Client: What is the target, and where does the binder sit?

Consultant: It is uL22, a protein of the bacterial large ribosomal subunit. The antibody Fv is modelled against strands bearing acidic and aromatic side chains, beside a basic loop and helix. All structures and binding effects here are computed, not measured.

Client: The target sequence is: MQAKAVLRHTPTSPRKMRIVAGLIRGKQVDQAKAILMNSTKAASRNVMQTLKSAVANYSQKNPDTRAGDNDLFIKEIFVDEGPTIKRMLPAPMGRAYRIRKRSNHLTIIVDTVNPVS

The starting Fv is: VH: EVQLQESGPSLVKPSQTLSLTCSVTGDSITDHHWSWIRKFPGNKLEYMGYISLVGYARYHPSLKSRISITRDTSKNQYYLQLNSVTTEDTATYYCARRTDDYWGQGTSVTVSS VL: DIVLTQSPATLSVTPGDSVSLSCRASQSVVLLLHWYQQKSHESPRLLIKYTKQRDSGIPSRFSGSGSGTDFTLSINSVETEDFGMYFCQQSMEELLTFGGGTKLEIK

Co-folded model of the target and the binder:
Amino acid sequence: MQAKAVLRHTPTSPRKMRIVAGLIRGKQVDQAKAILMNSTKAASRNVMQTLKSAVANYSQKNPDTRAGDNDLFIKEIFVDEGPTIKRMLPAPMGRAYRIRKRSNHLTIIVDTVNPVS
Amino acid sequence: EVQLQESGPSLVKPSQTLSLTCSVTGDSITDHHWSWIRKFPGNKLEYMGYISLVGYARYHPSLKSRISITRDTSKNQYYLQLNSVTTEDTATYYCARRTDDYWGQGTSVTVSS
Amino acid sequence: DIVLTQSPATLSVTPGDSVSLSCRASQSVVLLLHWYQQKSHESPRLLIKYTKQRDSGIPSRFSGSGSGTDFTLSINSVETEDFGMYFCQQSMEELLTFGGGTKLEIK
Repeated sequence: MQAKAVLRHTPTSPRKMRIVAGLIRGKQVDQAKAILMNSTKAASRNVMQTLKSAVANYSQKNPDTRAGDNDLFIKEIFVDEGPTIKRMLPAPMGRAYRIRKRSNHLTIIVDTVNPVS
Repeated sequence: EVQLQESGPSLVKPSQTLSLTCSVTGDSITDHHWSWIRKFPGNKLEYMGYISLVGYARYHPSLKSRISITRDTSKNQYYLQLNSVTTEDTATYYCARRTDDYWGQGTSVTVSS
Repeated sequence: DIVLTQSPATLSVTPGDSVSLSCRASQSVVLLLHWYQQKSHESPRLLIKYTKQRDSGIPSRFSGSGSGTDFTLSINSVETEDFGMYFCQQSMEELLTFGGGTKLEIK
């Protein structure tokens, strides 16, 4: 039985998150963890956290299976747009200016490489 | 058991809006990503888009100007709107749970004067 | 968009023959390639997921192979119930694409 994890409202643009997601899509979990640990991209920490959550959720849903990282693969990984937060910040000796902070939602789904039929 | 059922009109006039409903039972629509797919008379399949478990939709670029996918979590339903239809939109429309083999039975839609 | 090109478009065989259906992707999909069967007036049915994993209840005469851009669905000893359309589909991108299909028909 597959398992998922969702990280909501991540303060990273969907484009930046999709770059990292593309590095691990379709990989086994042990391979994906190695890729994420060697990545210098900031979003990699959020992806690693979400991946670890998905694996933990798999163990809870499948208590008899005892699947490890080399038994699981990334079945799906989605990056969805989240709300854009607009803020007004005061500037010294000047007018207020606004900033836009883009966000995303990350979904990771894992399952076994060889599911029982 | 998860079941999906499409509903809506079987005949729509050109330039009108096609509106379809997918009713989901045995699962919560907030737990998965949900798709709309259509099959043209020549047996070509087209993935139209999906709505995510958090309510955001993504669409095939060729449809982006006239498609909308929405949901109502209290009814456990999600919807397709396709604006400004032409005879080229005549197809069988399917709803499906994105990551596995749950498909609706399909609903045939003809666009004709 | 990742384009999936299926060949042949039509395959005419006698029951008992063994056949192979080809799917070629315009760019690598790693192993994220799936095979569907669709018979007249039915919804598509998943046969093979992730290149070679048979879905639950799929007969062992169906098998999948390949990686990257070149994929094959094999049917060992075709049965009369196997005639119909076969589609490949990729999930490497969040927006899926399907191949144009191969029709398997009786000779």

Consultant: Numbering is sequential along each chain. Binder residues carry VH or VL; the others are the target's.

Client: VH Leu53 grazes Lys4, Val6, Arg8 and Thr107; VL Met92 packs against Arg25 and hydrogen-bonds through its backbone. Does VH L53Q/VL M92I bind more tightly?

Consultant: No, predicted binding is far weaker, with no reliable pose. Branched isoleucine may fit Arg25 less well than flexible methionine, though either substitution could be responsible.

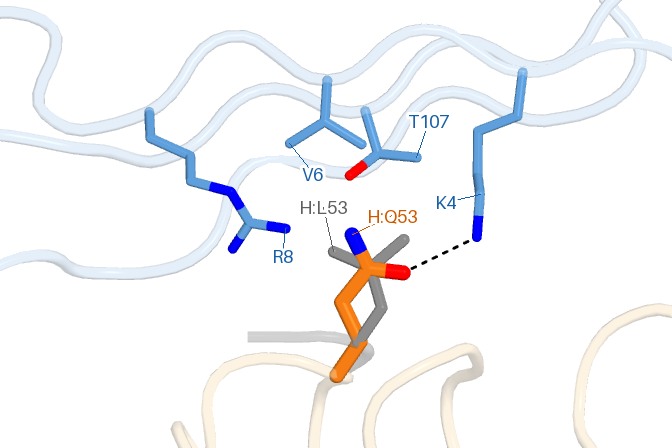
VH L53Q near Lys4, Val6, Arg8 and Thr107, with old side chains gray, new ones orange and target residues blue. These views use one predicted model apiece and draw its polar contacts as dashes; the text goes by what most predictions agree on, which may be fewer bonds.

Client: VH Tyr50 touches Phe78 and hydrogen-bonds to Asp80, VH Ser52 touches Asp80, and VH Tyr56 lies against Asp80 and Glu81. True or false: VH Y50H/S52K/Y56N costs binding.

Consultant: True, the predicted loss is large. No placement is convincing. Lysine complements the acids' charge, but that may not repay losing both tyrosines.

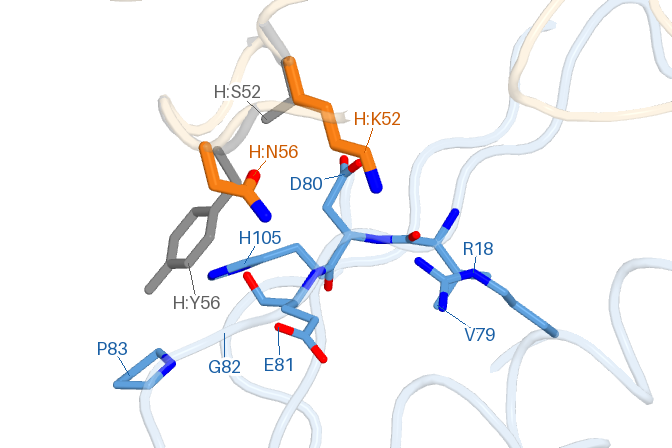
VH Y56N/S52K overlaid near Asp80 and Glu81.

Client: Evaluate VH Y50S/Y56L, replacing just those tyrosines over Phe78, Asp80 and Glu81.

Consultant: A much worse binder, by prediction, with no settled pose. Serine probably cannot reach Asp80, and leucine lacks a ring's flat face.

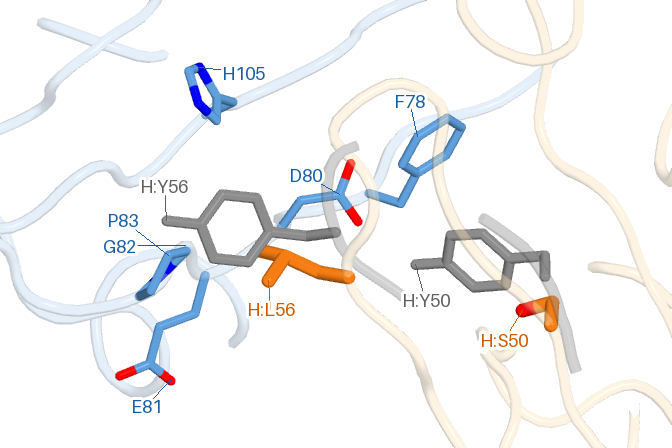
VH Y56L/Y50S near Phe78, Asp80 and Glu81.

Client: VH Ser52 meets Asp80, VL Leu32 covers Arg25 and Gly26, and VL Tyr50 rests on Phe73 and Lys75. Is VH S52Y/VL L32P/VL Y50A stronger?

Consultant: No, it is modelled as far weaker and cannot be placed confidently. It plausibly strips VL packing while crowding Asp80.

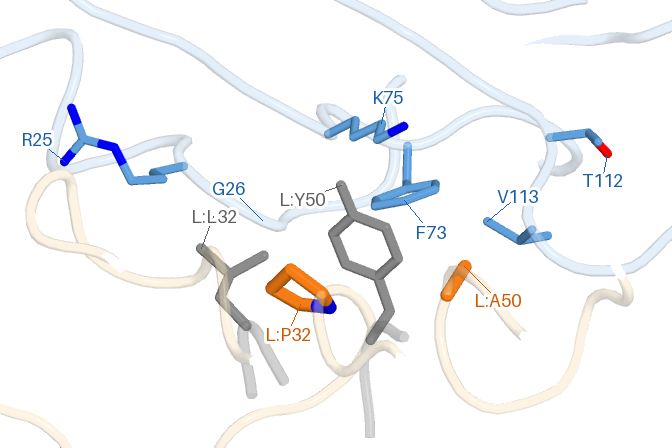
VL L32P/Y50A near Arg25, Gly26, Phe73 and Lys75.

Client: VH Asp31 makes a backbone hydrogen bond with Lys4, and VL Leu32 covers Arg25 and Gly26. VL Glu94 salt-bridges Arg18 and Arg25, touches Phe78 and hydrogen-bonds to Val79's backbone. Is binding better or worse with VH D31Y/VL L32Y/VL E94F?

Consultant: Much worse, most likely; no dependable complex emerges. Phenylalanine cannot form salt bridges, which may contribute.

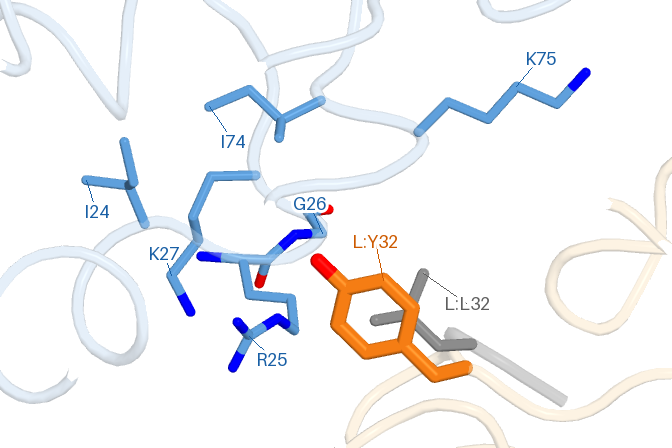
VL L32Y overlaid near Arg25 and Gly26.

Client: VH Arg58 sits near like-charged Arg18, while VH Ser52 and Tyr56 meet Asp80. Does VH S52Q/Y56I/R58W push affinity up or down?

Consultant: Far down, in the prediction, with the pose uncertain. Any relief of repulsion may be outweighed by added bulk and the lost tyrosine.

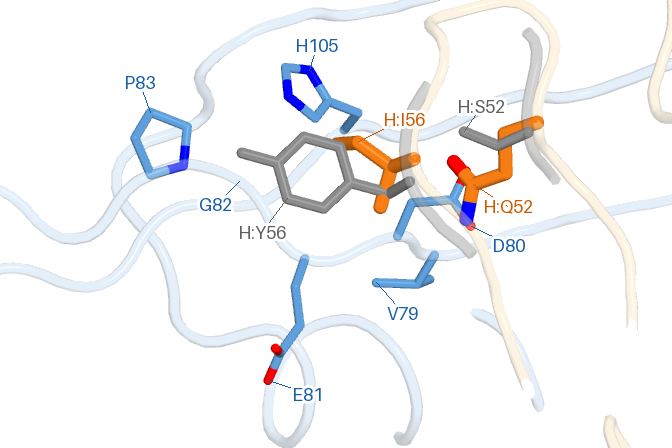
VH Y56I/S52Q overlaid near Asp80 and Glu81.

Client: VH Arg98 salt-bridges Glu76 and touches Phe78; VH Tyr56 covers Asp80 and Glu81. Does VH Y56F/R98Y bind more tightly?

Consultant: No, computed binding is far weaker, without a credible pose. Phenylalanine preserves the ring, so I suspect the missing charge opposite Glu76, though neither substitution is tested alone.

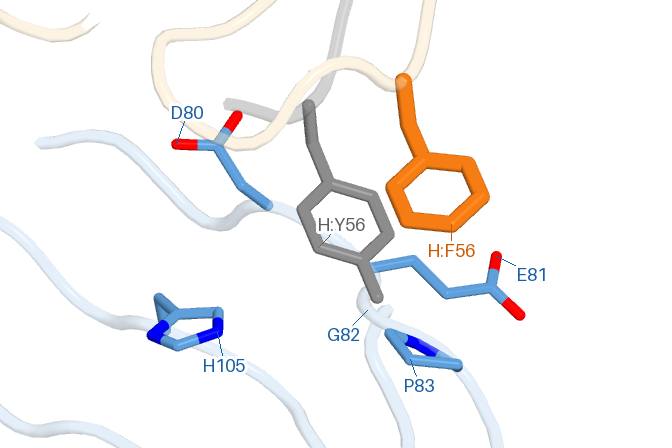
VH Y56F near Asp80 and Glu81.

Client: VH Thr99 packs against Glu76, Phe78 and Ile109, VH Tyr50 bonds to Asp80, and VH Leu53 only skims the target. True or false: VH Y50L/L53D/T99Y costs binding.

Consultant: True, a large loss is expected, and the placement is unreliable. Tyrosine may overfill threonine's space, and aspartate adds negative charge near an acidic strand.

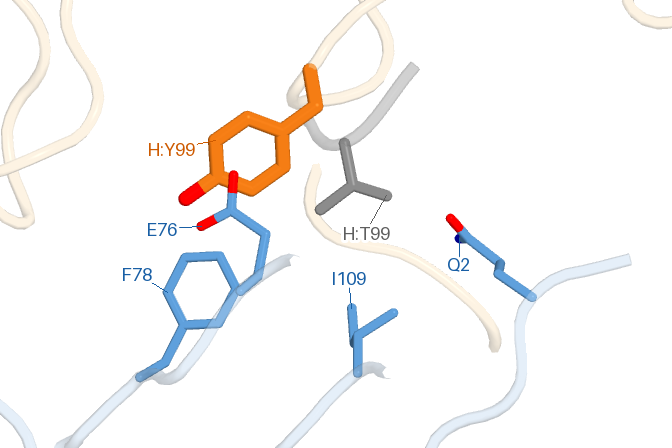
VH T99Y overlaid near Glu76, Phe78 and Ile109.

Client: VH Ser52 touches Asp80, VH Arg58 neighbours Arg18, and VL Tyr50 covers Phe73 and Lys75. Evaluate VH S52T/VH R58Y/VL Y50N.

Consultant: A far worse binder, as modelled, with no trustworthy pose. Asparagine probably cannot replace the aromatic packing on Phe73.

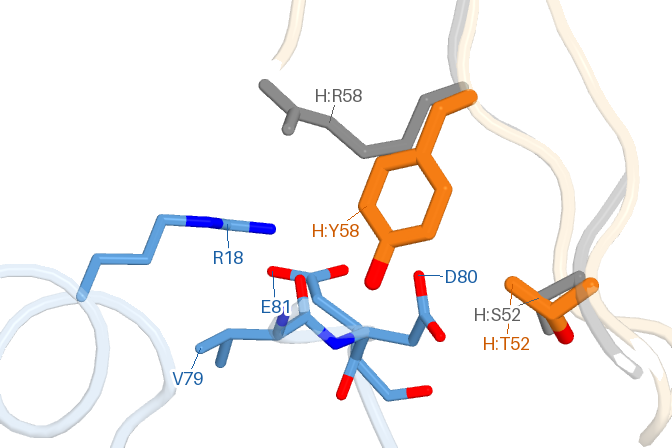
VH R58Y/S52T overlaid near Arg18 and Asp80.

Client: VH Tyr50 and Ser52 flank Asp80, and VL Leu32 lies on Arg25 and Gly26. Is VH Y50I/VH S52F/VL L32M stronger?

Consultant: No, it is predicted to be much weaker and finds no clear pose. Surrounding a carboxylate with nonpolar groups is likely costly.

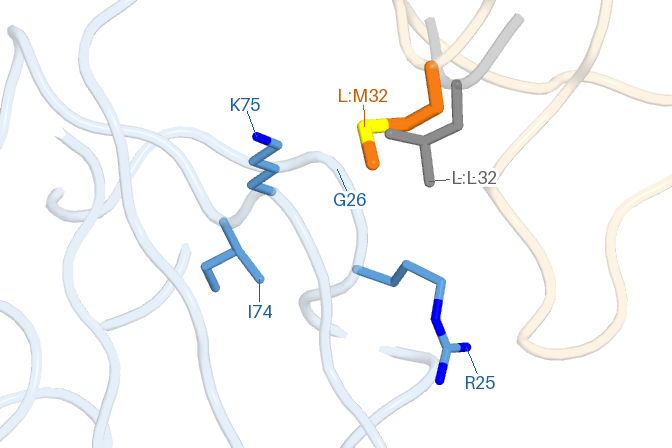
VL L32M near Arg25 and Gly26.

Client: VH Asp100 has no consistent contact, VH Tyr56 covers Asp80 and Glu81, and VL Tyr50 covers Phe73 and Lys75. Is VH Y56T/VH D100G/VL Y50I better or worse?

Consultant: Far worse, most likely, with docking unresolved. Removing a ring from each chain may sacrifice too much packing.

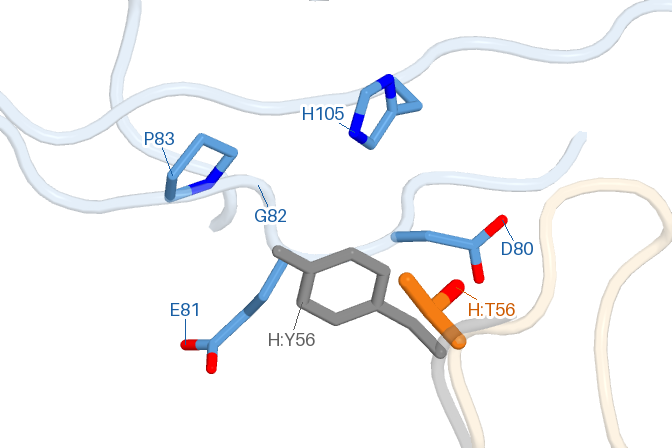
VH Y56T overlaid near Asp80 and Glu81.

Client: VH Ser52 touches Asp80, and VH Val54 rests on His105. Does VH S52G/V54T move affinity up or down?

Consultant: Plainly up, by prediction, making this the current lead. VH Gly52 only brushes Asp80, while VH Thr54 packs against Asp80, Glu81 and His105 and hydrogen-bonds to Glu81's backbone. VH His33 adds packing on Asp80, and VH Arg58 on Arg18. Threonine offers a hydroxyl in a valine-like shape, and glycine may make room, but their contributions are not separated.

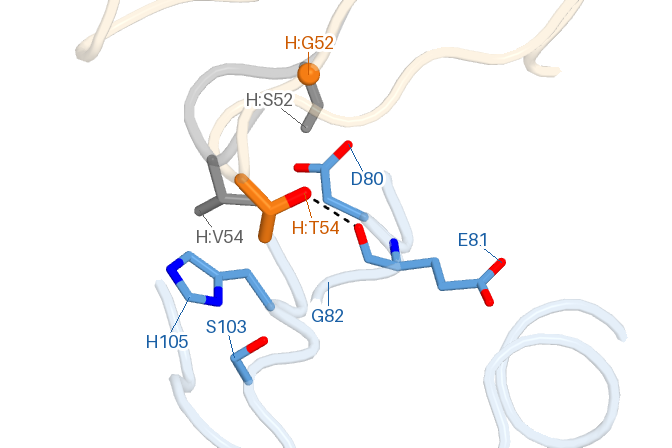
VH V54T/S52G near Asp80, Glu81 and His105, with the old binder overlaid on the new pose.

Client: VH His33 touches Phe78 and hydrogen-bonds to Asp80, VL Leu31 has no lasting contact, and VL Met92's backbone bonds to Arg25. Does VH H33R/VL L31I/VL M92Q bind more tightly than the current lead?

Consultant: No, predicted binding is far weaker, and the pose shifts. VH Arg33 hydrogen-bonds to Gln28 and Asn70's backbone and touches Phe73. VL Ile31 meets Ala34 and Asn38, and VL Gln92 bonds to Lys27. These contacts apparently cannot replace the original ones, and they don't reveal which substitution causes the move.

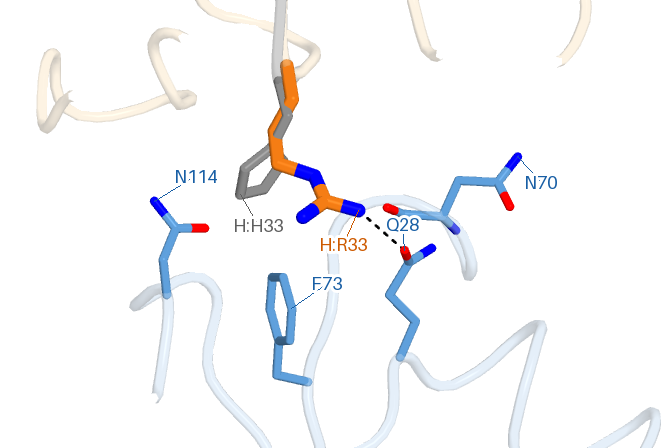
VH H33R near Gln28, Asn70 and Phe73, with the old binder overlaid on the new pose.

Client: VH Thr54 bonds to Glu81's backbone, while VL Leu32 and Met92 engage Arg25. True or false: VH T54R/VL L32E/VL M92L costs binding.

Consultant: True, the computed loss is large, leaving no convincing pose. The new charges look complementary, but may not make up for threonine's hydroxyl and leucine's packing.

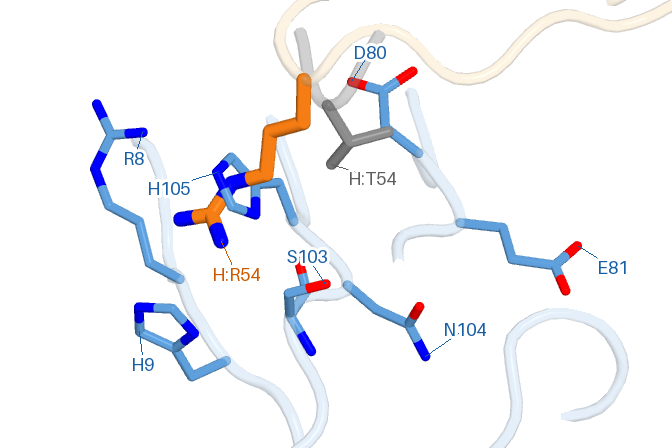
VH T54R overlaid near Asp80, Glu81 and His105.

Client: VH Tyr50 now only skims Phe78, Val79 and Asp80. VL Gln53 hydrogen-bonds to Val113's backbone and touches Pro115, and VL Glu94 bridges Arg18 and Arg25. Evaluate VH Y50N/VL Q53V/VL E94Y.

Consultant: A much worse binder in the prediction, with no secure placement. Losing the glutamine's hydrogen bond and the glutamate's salt bridges is a plausible cause.

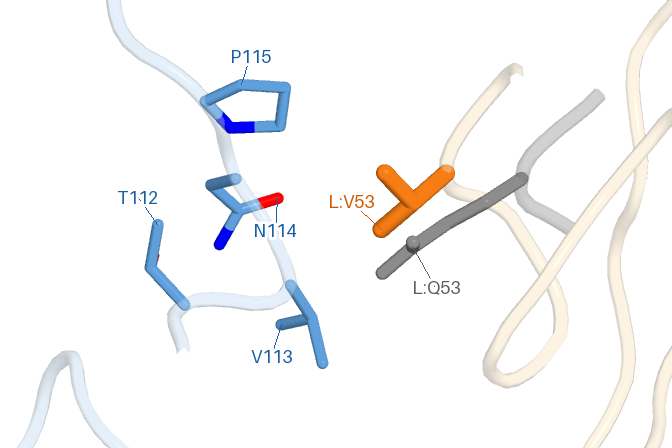
VL Q53V near Val113 and Pro115.

Client: VH Gly52 brushes Asp80, and VL Leu32 covers Arg25 and Gly26. Is VH G52P/VL L32G stronger?

Consultant: No, it is expected to be far weaker, and its pose is doubtful. Proline may distort the VH loop, while glycine removes the VL packing.

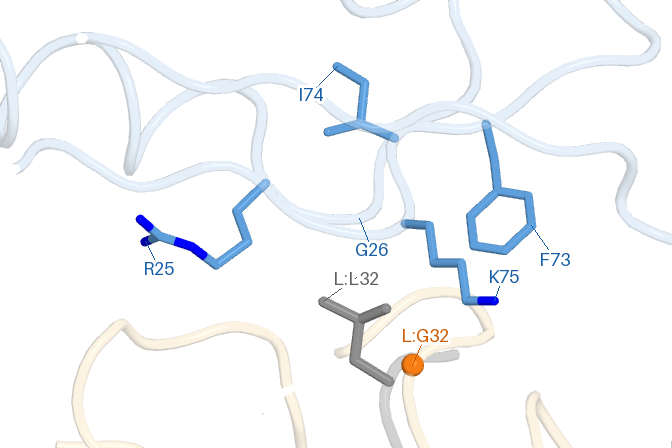
VL L32G near Arg25 and Gly26.

Client: VH His33 contacts Phe78 and Asp80, VL Val30 grazes Arg25 and Gly26, and VL Lys52 makes no regular contact. Is VH H33R/VL V30N/VL K52S better or worse?

Consultant: Plainly better, most likely, so it becomes the current lead. VH Arg33 salt-bridges Glu76 and packs on Phe78, contacts that VH Arg98 gives up. VL Asn30 hydrogen-bonds to Arg25's backbone and touches Gly26; VL Ser52 skims Asn114. VH Leu53 gains packing on Phe78 and a backbone hydrogen bond with Asp80, VL Leu31 reaches Val113, and VH Thr54 stops packing on Asp80. Asparagine's amide may secure the target loop. H33R also appears in a far weaker predicted variant, so its value probably depends on its partners.

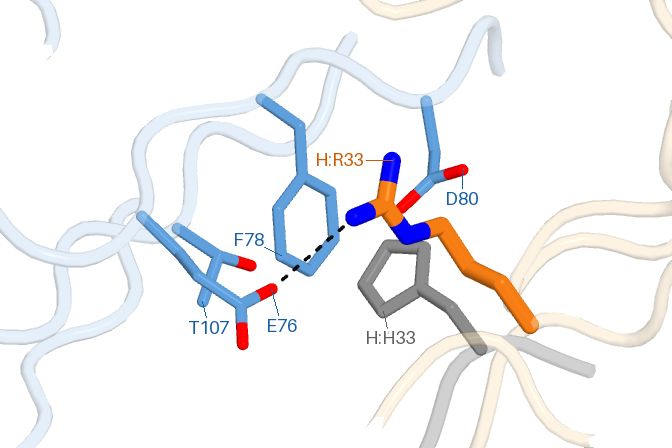
VH H33R near Glu76, Phe78 and Asp80.

Client: Which design is best overall?

Consultant: This one, carrying VH H33R/S52G/V54T and VL V30N/K52S. It is predicted to bind far better than the start, with moderate confidence in its interface. Its sequence is: VH: EVQLQESGPSLVKPSQTLSLTCSVTGDSITDHRWSWIRKFPGNKLEYMGYIGLTGYARYHPSLKSRISITRDTSKNQYYLQLNSVTTEDTATYYCARRTDDYWGQGTSVTVSS VL: DIVLTQSPATLSVTPGDSVSLSCRASQSVNLLLHWYQQKSHESPRLLIKYTSQRDSGIPSRFSGSGSGTDFTLSINSVETEDFGMYFCQQSMEELLTFGGGTKLEIK

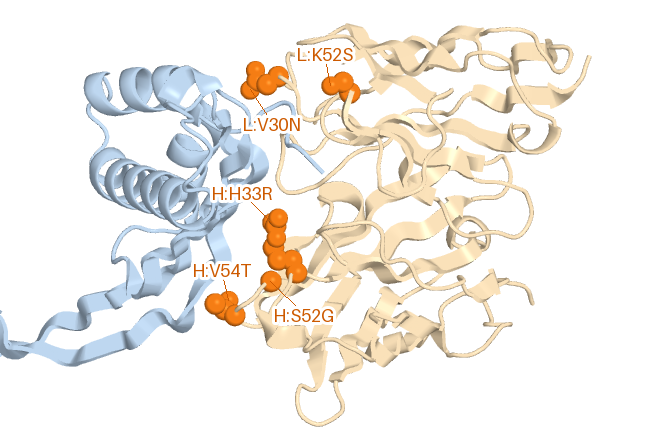
The final complex, target pale blue and binder pale orange, with substituted side chains as orange spheres.

Client: What does this target want from a binder?

Consultant: The predictions favor charge pairing at both ends of the site: VH Arg33 against Glu76, and VL Glu94 between Arg18 and Arg25. They favor polar groups that reach exposed backbone: VH Thr54 at Glu81, VL Asn30 at Arg25 and VL Gln53 at Val113. Packing comes from VH Tyr56 over Glu81 and Gly82, VL Tyr50 over Phe73 and Lys75, VH Leu53 on Phe78, and VL Leu32 and Met92 along Arg25.

They disfavor enlarging VH position 52, where glycine suits, replacing those tyrosines or VH Tyr50, and trading VL Glu94 for an aromatic. Every round combines substitutions, so these single-position preferences remain inferences.